A phenylalanine lies exposed on a beta strand of the target, an internalin-like protein (LPXTG motif, Lmo0331 homolog) from Winogradskyella. It shares the binding site with other hydrophobic side chains and a cluster of acidic ones.

The target sequence is: MKKLFYSVVTLLIIACSSDDSSSDNNPPPPSTTTITDTNFEQALIDLGYDDTLNGSVLTSSIELVIDLIIDDKNISDLSGIQDFKNLYTLSANENSISSINVSSNTKLKFIFLDENNLNTINVQNLPMLEKLSLSNNNITAINVNSITTLQQLMIDGNTISQLNASTNTSLNILDTRNNNLSCIEVSSDQLSNIPSGWNKDDTTTYNTNCN

The starting binder is a 126-residue nanobody: EVQLQASGGGLVQAGGSLRLSCAASGRPFNNLNMAWFRQAPGKEREFVTAINWDGGSTSYTDSVKGRFTISRDNAKNTVYLEMNSLKPEDTAVYYCATSYPSYLSDISNPDKYKYWGQGTQVTVSS

Modelled complex:
Amino acid sequence: MKKLFYSVVTLLIIACSSDDSSSDNNPPPPSTTTITDTNFEQALIDLGYDDTLNGSVLTSSIELVIDLIIDDKNISDLSGIQDFKNLYTLSANENSISSINVSSNTKLKFIFLDENNLNTINVQNLPMLEKLSLSNNNITAINVNSITTLQQLMIDGNTISQLNASTNTSLNILDTRNNNLSCIEVSSDQLSNIPSGWNKDDTTTYNTNCN
Amino acid sequence: EVQLQASGGGLVQAGGSLRLSCAASGRPFNNLNMAWFRQAPGKEREFVTAINWDGGSTSYTDSVKGRFTISRDNAKNTVYLEMNSLKPEDTAVYYCATSYPSYLSDISNPDKYKYWGQGTQVTVSS
């Protein structure tokens, strides 16, 4: 009756008279992360992070993920991304994402969101960000002022009317073509030596003051 | 939409060298994996080499290690293949291809590459 021994240990731990109540010492139930987009959850299943389409994933299954590559998955909503606390790379190109909140993903180095429907993205809380690609979205404004680590910014094919790159002293790749952008604000040091990897429309100028 | 233009092929004697170029246009692909595949007459397309979107990680098929070098210039959206010590068995059409970031296990799989160049012929005579 081996099972009775084990059942007596677990069931009758109470009968073994220790006042260490098992309810007080039970681990909490595993946390879950809600995944509202069915296509996002299916992508997590395909990657082996989730097992069934039930609108959630165990947070422990995704919290250590370093690289999330979910391009071309018909995703419209990345709700749940906030629990990917160790994410370095987010690649979600060629989806239908109209908004995203990455303010909790403070380890992000690389964000690739080309060919989506974004109007804005807030990246100000991403101190490690090196590459940001937002080609062919509907972005109207973007603020990268706090991101001194930024090496590459692709914002071509948007509707941006203003850009300030004056604080991005490590920026060696920039593409601003196909926007409504008349001026890119730069530092005097940048103006003296525009990196060869910077691209703009002919009608766009670099200036230390774009007023 | 990306367009890839491969160039630099030609006829070369065994032991010679060639440099292939693959330029990307349409939109910038500085964040993309770039690869070379080749197809000899009557054979399946095979992986030759790739360079990751981060610019620092490279992979080579065994038959070209030490002879071929891939590099990239992200400012020009161009990848290069330096081919040295060429052998007759290197004769093939060489195709450049690109993909979004991928897992390492996928880098040699042609089905994971979305955009392909037309190819450039390399012929190595004995």
């Amino acid at each position: 009756m081996k099972k009775l021994f084990y059942s007596v240990v677990t069931l009758l731990i109470i009968a073994c008279s220790s006042d260490d109540s098992s309810s007080d010492n039970n681990p909490p139930p595993p946390s879950t992360t809600t995944i509202t987009d069915t296509n996002f959850e299916q992508a997590l299943i395909d990657l082996g992070y989730d097992d069934t389409l039930n609108g959630s994933v165990l947070t422990s299954s995704i919290e250590l993920v370093i690289d999330l590559i979910i391009d071309d998955k018909n995703i419209s909503d990345l709700s749940g991304i906030q629990d990917f606390k160790n994410l370095y790379t987010l690649s979600a190109n060629e989806n239908s994402i109209s908004s995203i909140n990455v303010s909790s993903n403070t380890k992000l180095k690389f964000i690739f969101l080309d060919e989506n429907n974004l109007n804005t993205i807030n990246v100000q809380n991403l101190p490690m960000l090196e590459k940001l690609s937002l080609s062919n979205n509907n972005i109207t404004a973007i603020n990268v002022n706090s991101i001194t680590t930024l090496q590459q910014l692709m914002i071509d094919g948007n509707t941006i009317s203003q850009l300030n790159a004056s604080t991005n002293t490590s920026l060696n790749i920039l593409d601003t073509r196909n926007n409504n952008l008349s001026c890119i604000e730069v530092s005097s040091d940048q103006l003296s030596n525009i990196p060869s990897g910077w691209n703009k429309d002919d009608t766009t100028t670099y200036n230390t003051n774009c007023n | 939409e990306v367009q890839l233009q491969a160039s630099g092929g030609g006829l070369v004697q065994a032991g010679g060298s060639l440099r292939l170029s693959c330029a990307a246009s349409g939109r910038p692909f500085n964040n993309l994996n770039m690869a070379w595949f080749r197809q000899a007459p009557g054979k399946e397309r095979e992986f030759v080499t790739a360079i990751n979107w981060d610019g620092g990680s490279t992979s080579y098929t065994d038959s070209v290690k030490g002879r071929f070098t891939i590099s990239r210039d992200n400012a020009k959206n161009t990848v290069y293949l330096e081919m040295n010590s060429l052998k007759p068995e290197d004769t093939a059409v060489y195709y450049c291809a690109t993909s979004y970031p991928s897992y390492l296990s996928d880098i040699s799989n042609p089905d994971k590459y979305k955009y392909w160049g037309q190819g450039t012929q390399v012929t190595v005579s004995s």

All structures and outcomes here come from computation, not measurement. Numbering runs sequentially along each chain, without an antibody scheme.

In the starting model, that phenylalanine, F112, meets the binder's N31, W53 and P101, from loops CDR1, CDR2 and CDR3 respectively. A script makes swaps in the best design so far, called the parent sequence.

## Design 1: R27Y, N31D, P101I

Do R27Y, N31D and P101I reduce affinity? Yes, predicted affinity falls sharply.

In the parent sequence, R27 forms salt bridges with target D114 and E115, N31 hydrogen-bonds to target S133 and Q152, and P101 rests on target S91 and F112. The variant cannot be placed reliably. A more negative CDR1 may suit this acidic surface poorly.

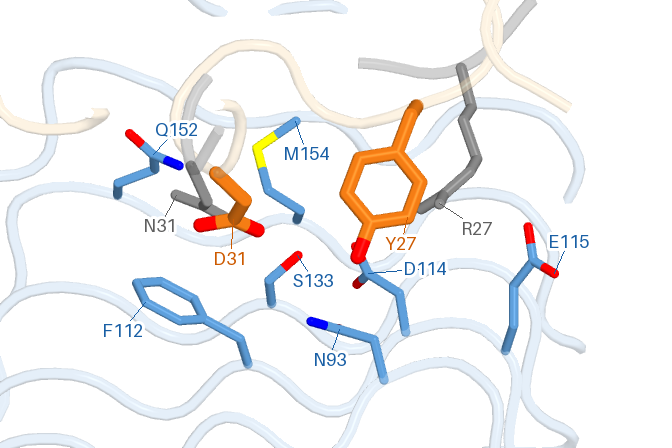
R27Y and N31D laid onto the earlier pose, with old side chains gray, new ones orange and target residues, including D114, E115 and S133, blue. Each close-up shows one of several predicted models, with close polar atoms joined by dashes; a bond that most other predictions lack is treated as absent in the text.

## Design 2: P28F, N31T, S102T

Is binding preserved, improved or reduced following P28F, N31T and S102T? Greatly reduced, the prediction says.

Binder P28 originally lies against target M154 and D156, while S102 only grazes target I69. No convincing pose emerges. Phenylalanine may be too bulky, or threonine may miss N31's hydrogen bonds.

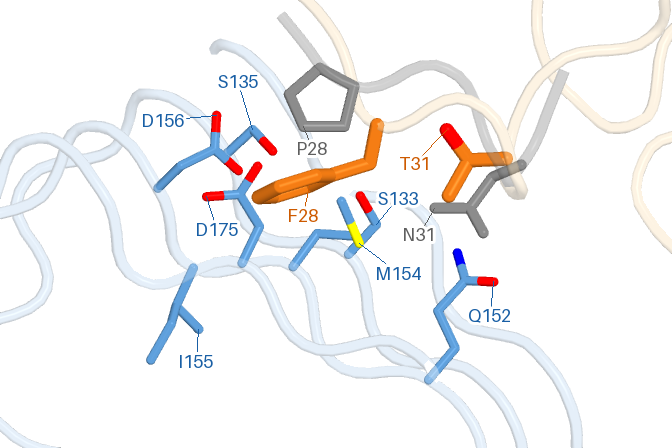
P28F and N31T laid onto the earlier pose, near target S133, Q152, M154 and D156.

## Design 3: P28I, D54Y, Y100F

Do P28I, D54Y and Y100F favor or disfavor binding? They strongly disfavor predicted binding.

Y100F removes the hydroxyl suited to the parent's hydrogen bond with target E94. The other swaps add bulk near target M154 and K131. Without a dependable pose, the cause stays open.

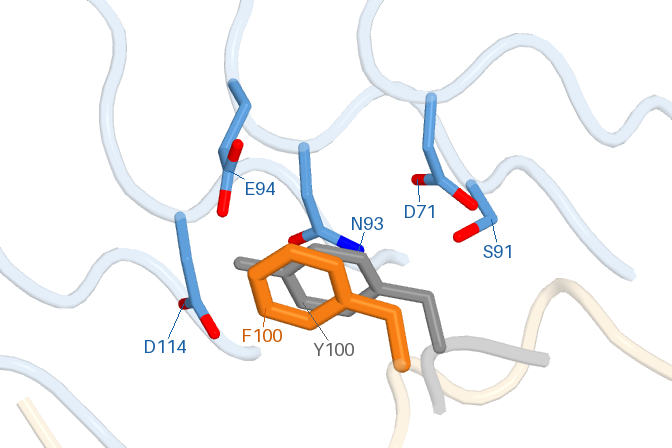
Y100F beside target D71, N93 and E94.

## Design 4: Y100R

What's the likely effect of Y100R? A gain in predicted binding.

The CDR3 tyrosine lies against target D71, N93 and E94. Arginine keeps the N93 contact and forms salt bridges with target E94, D114 and E115. Its long, positive side chain seems a better match for this acidic cluster, and the swap is carried forward.

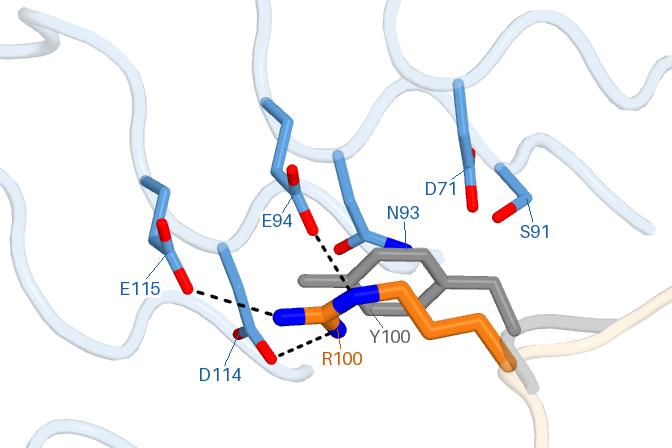
Y100R among target N93, E94, D114 and E115.

## Design 5: W53F

Is the binder improved by W53F? It appears not; modelled binding worsens greatly.

Binder W53 covers target T89, F110 and F112, and the variant finds no reliable pose. Phenylalanine is still aromatic, but probably too small to span this largely hydrophobic patch.

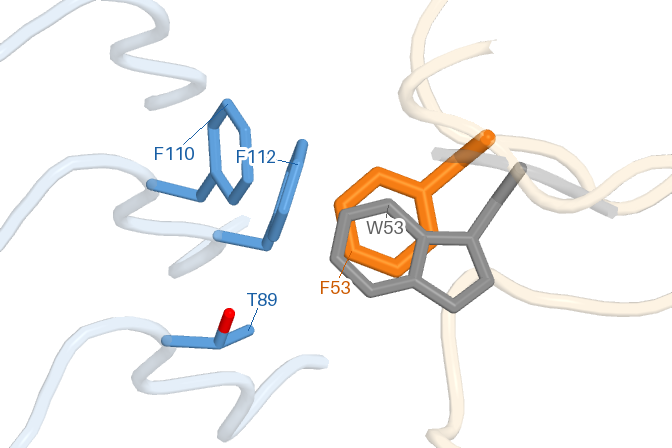
W53F beside target T89, F110 and F112.

## Design 6: R27V, N31D, R100Y

Do R27V, N31D and R100Y give stronger binding than the parent sequence? No, predicted binding is much weaker.

The swaps remove the arginine that pairs with the acidic cluster and the one hydrogen-bonded to target S135, and put a charge beside target F112. The pose is uncertain, but the shift toward negative charge plausibly hurts.

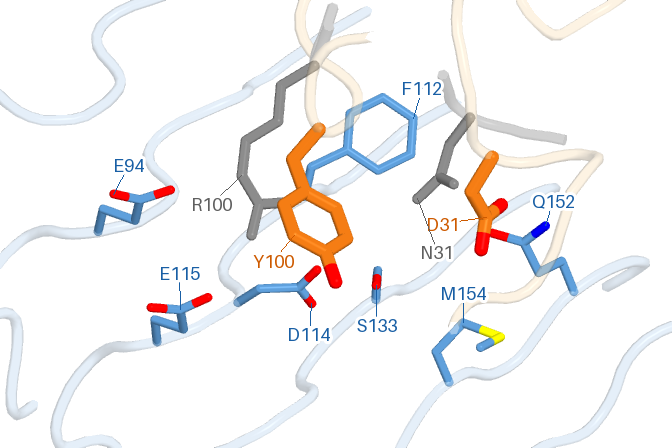
R100Y and N31D laid onto the earlier pose, near target E94, F112, D114 and E115.

## Design 7: N31D, S102G, Y103T

Do N31D, S102G and Y103T reduce affinity? Yes, computed affinity drops steeply.

Binder Y103 normally leans on target L47 and I69 and hydrogen-bonds to the I69 backbone. Threonine probably cannot reach as far, and glycine may loosen CDR3. With N31D also present and no trustworthy pose, no single swap can be blamed.

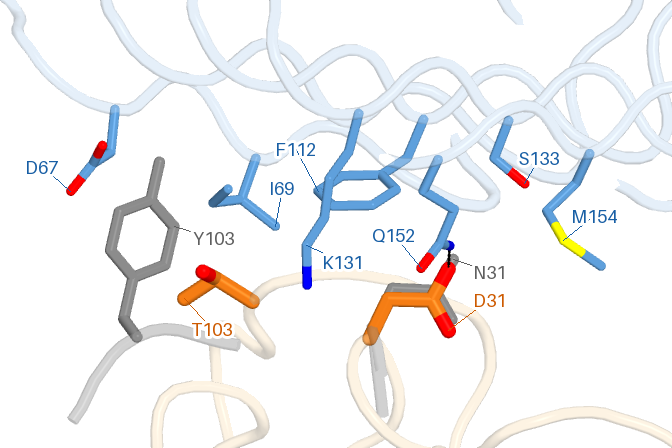
N31D and Y103T with target D67, I69, F112 and S133.

## Design 8: P28N, F29I, N30S

Is binding preserved, improved or reduced following P28N, F29I and N30S? Improved, by prediction.

In CDR1, N28 keeps proline's contact with target M154, and position 29 still has no lasting contact. Position 30 trades packing against target I173 for a hydrogen bond to Q152 and a backbone hydrogen bond to K131. These polar contacts may help, though the swaps are untested separately. All join the parent sequence.

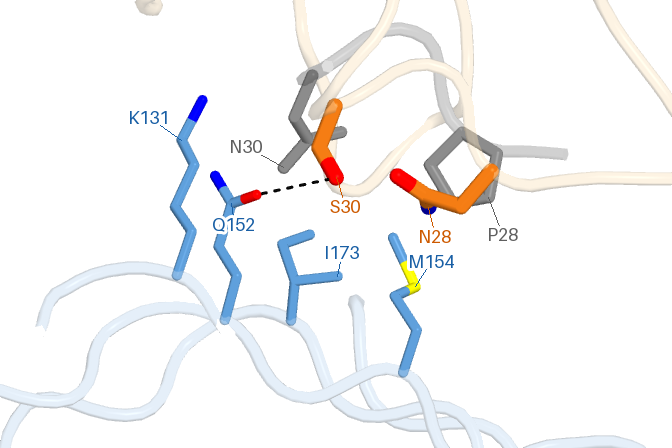
N30S and P28N near target K131, Q152, M154 and I173.

## Design 9: D54F

Does D54F favor or disfavor binding? It heavily disfavors modelled binding.

Binder D54 only brushes target F110 and K131, yet the variant has no credible pose. Such light contacts don't explain the loss; aspartate may support the CDR2 turn.

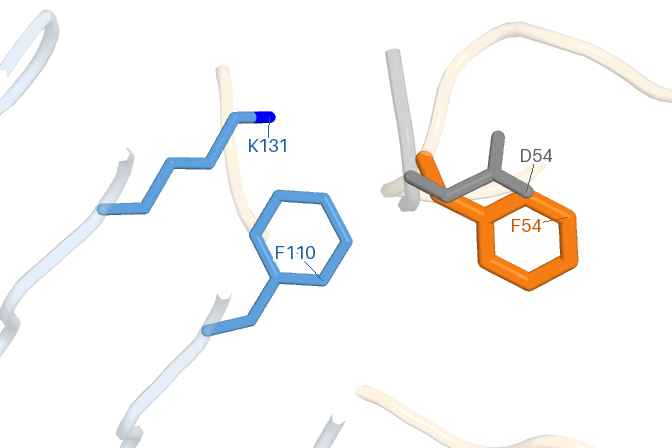
D54F beside target F110 and K131.

## Design 10: I29L, R100Y

What's the likely effect of I29L with R100Y? A large loss in predicted binding.

Binder position 29 stays off the interface. Y100 regains its packing against target D71 and its hydrogen bond to E94, but arginine's salt bridges vanish. Given design 4, that is the likelier cause.

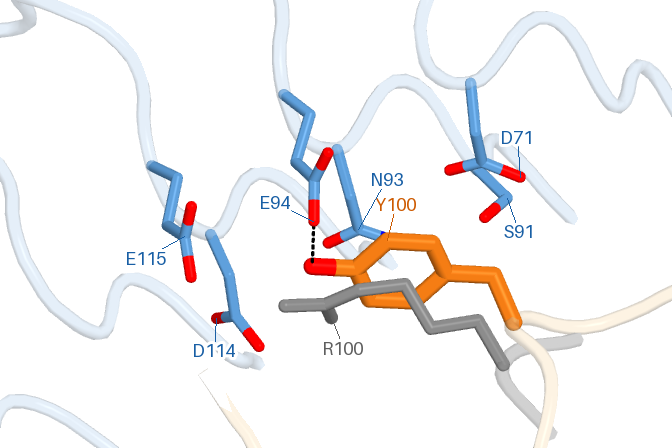
R100Y among target D71, E94, D114 and E115.

## Design 11: L32M, G56D

Is the binder improved by L32M and G56D? It appears so; computed binding strengthens.

Neither position, in CDR1 and CDR2 respectively, holds a steady target contact before or after. Elsewhere, binder R27 switches from target D114 to E115, and P101 gains contact with target I69. The benefit may be indirect, through loop shape. Both swaps are kept.

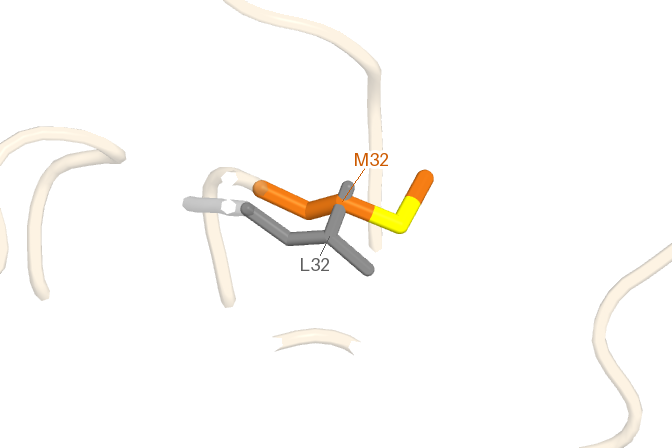
L32M, with no target residue close enough to draw.

## Design 12: N28I, R100T, P101E

Do N28I, R100T and P101E give stronger binding than the parent sequence? No, predicted binding weakens drastically.

Binder I28 adds contact with target D175, but T100 offers only hydrogen bonds, to target N93 and E94, in place of salt bridges. E101 gives up proline's packing against target I69, S91 and F112 and sits near target D72, where like charges probably repel.

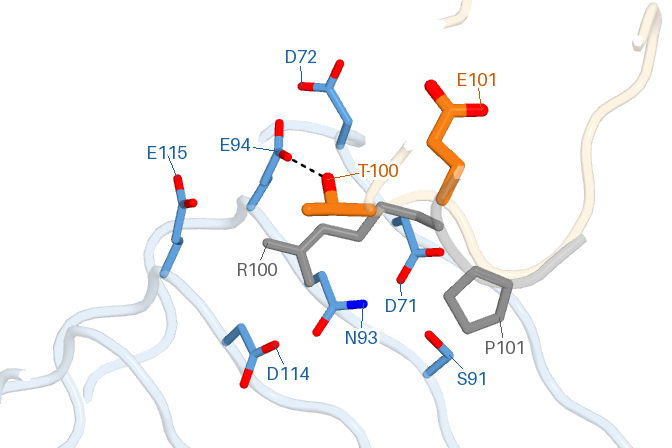
R100T and P101E near target D72, S91, N93 and E94.

## Design 13: N28P

Does N28P reduce affinity? Yes, predicted affinity decreases.

Proline still touches target M154 and adds I173, but contacts shift elsewhere, with binder P101 leaving target I69. Local packing doesn't explain the loss; proline may restrict how CDR1 settles.

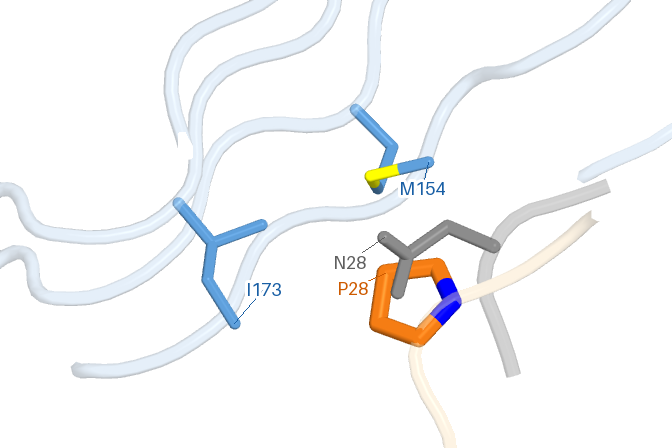
N28P beside target M154 and I173.

## Design 14: R27Y, P101M, Y103I

Is binding preserved, improved or reduced following R27Y, P101M and Y103I? Severely reduced, in the model.

No reliable pose remains. Tyrosine cannot replace R27's salt bridge to target E115, methionine puts a flexible chain where proline meets target F112, and isoleucine lacks Y103's hydroxyl for bonding to the target backbone at D67 and I69. Any of these could contribute.

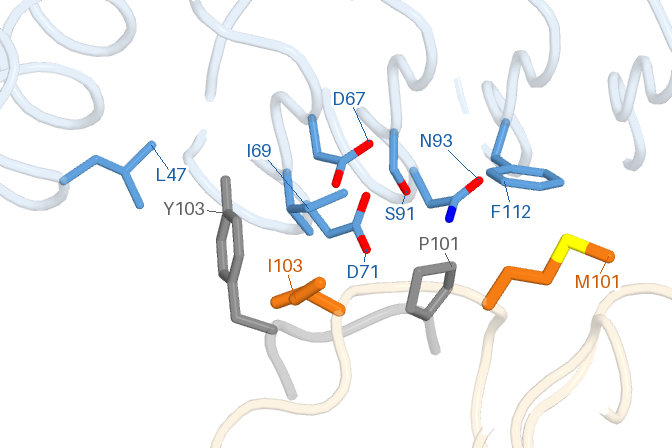
P101M and Y103I near target L47, D67, I69 and F112.

## Design 15: S30G, S99G, I107S

Do S30G, S99G and I107S favor or disfavor binding? They favor it, by prediction.

Binder G30 loses serine's hydrogen bond to target Q152 and makes a backbone one with K131. CDR3 positions 99 and 107 remain off the interface. Meanwhile G26, R27 and N28 gain contacts with target R177, S135 and I173 respectively, though R27 leaves E115. Glycine may let CDR1 reseat, but its role is not isolated. All three swaps are carried forward.

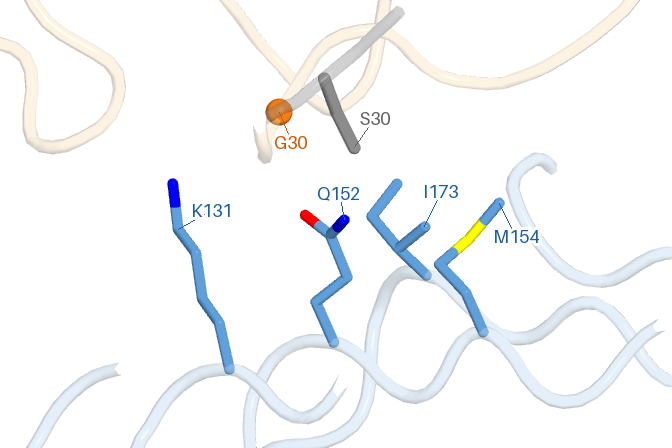
S30G near target K131 and Q152.

## Design 16: W53D, R100L, L104D

What's the likely effect of W53D, R100L and L104D? A major loss in computed binding.

The binder adopts a different pose. D53 pairs with target K131 instead of covering the hydrophobic patch, and L100 meets target F112 instead of the acidic cluster. Position 104, previously out of contact, brings a like charge close to target D67. The new contacts apparently cannot repay those lost.

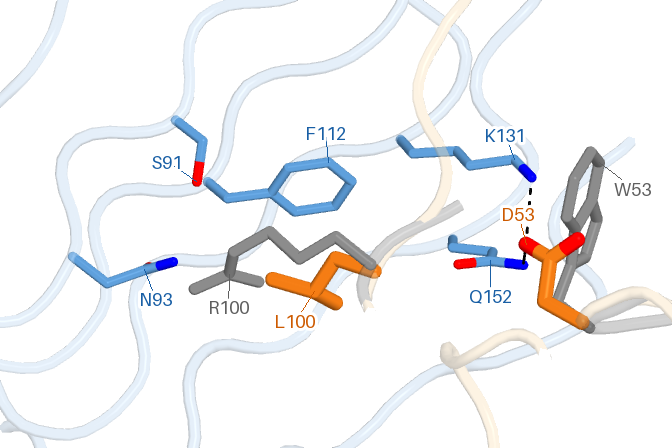
W53D and R100L near target F112, K131 and Q152, with the old binder laid onto the new pose.

## Design 17: R100T

Is the binder improved by R100T alone? It appears not; predicted binding is far worse.

Threonine touches target D71 but forfeits the salt bridges to E94, D114 and E115, and CDR1 loses its recently gained contacts. New salt bridges from binder R27 and D54 do not compensate. Position 100 seems to need arginine's reach and charge.

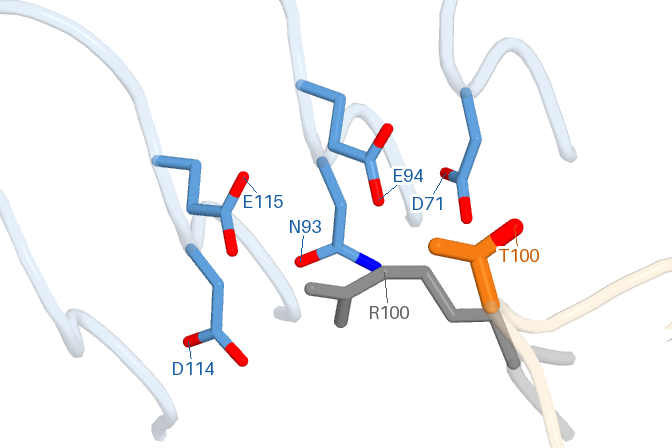
R100T among target D71, E94, D114 and E115.

## What this target wants

The best overall is design 15, with a confidently modelled interface and far better predicted binding than the start. It carries P28N, F29I, N30G, L32M, G56D, S99G, Y100R and I107S.

Its sequence is: EVQLQASGGGLVQAGGSLRLSCAASGRNIGNMNMAWFRQAPGKEREFVTAINWDGDSTSYTDSVKGRFTISRDNAKNTVYLEMNSLKPEDTAVYYCATGRPSYLSDSSNPDKYKYWGQGTQVTVSS

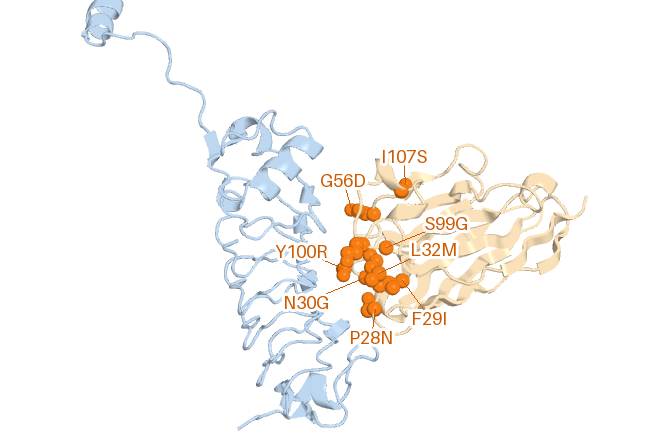
The final complex, with the target pale blue, the binder pale orange and side chains that differ from the start as orange spheres.

The predictions most clearly favor arginine at binder position 100, facing target E94, D114 and E115, and tryptophan at 53, spread across target T89, F110 and F112. Single swaps also favor aspartate over phenylalanine at 54 and asparagine over proline at 28.

Grouped swaps give softer support for a compact P101 and a neutral, polar N31 against target F112, for Y103 with both ring and hydroxyl at target I69, and for R27 and a small residue at 30 in CDR1. The predictions argue against shrinking the aromatic anchors, neutralizing position 100, or pointing new negative charges at the target's acidic residues.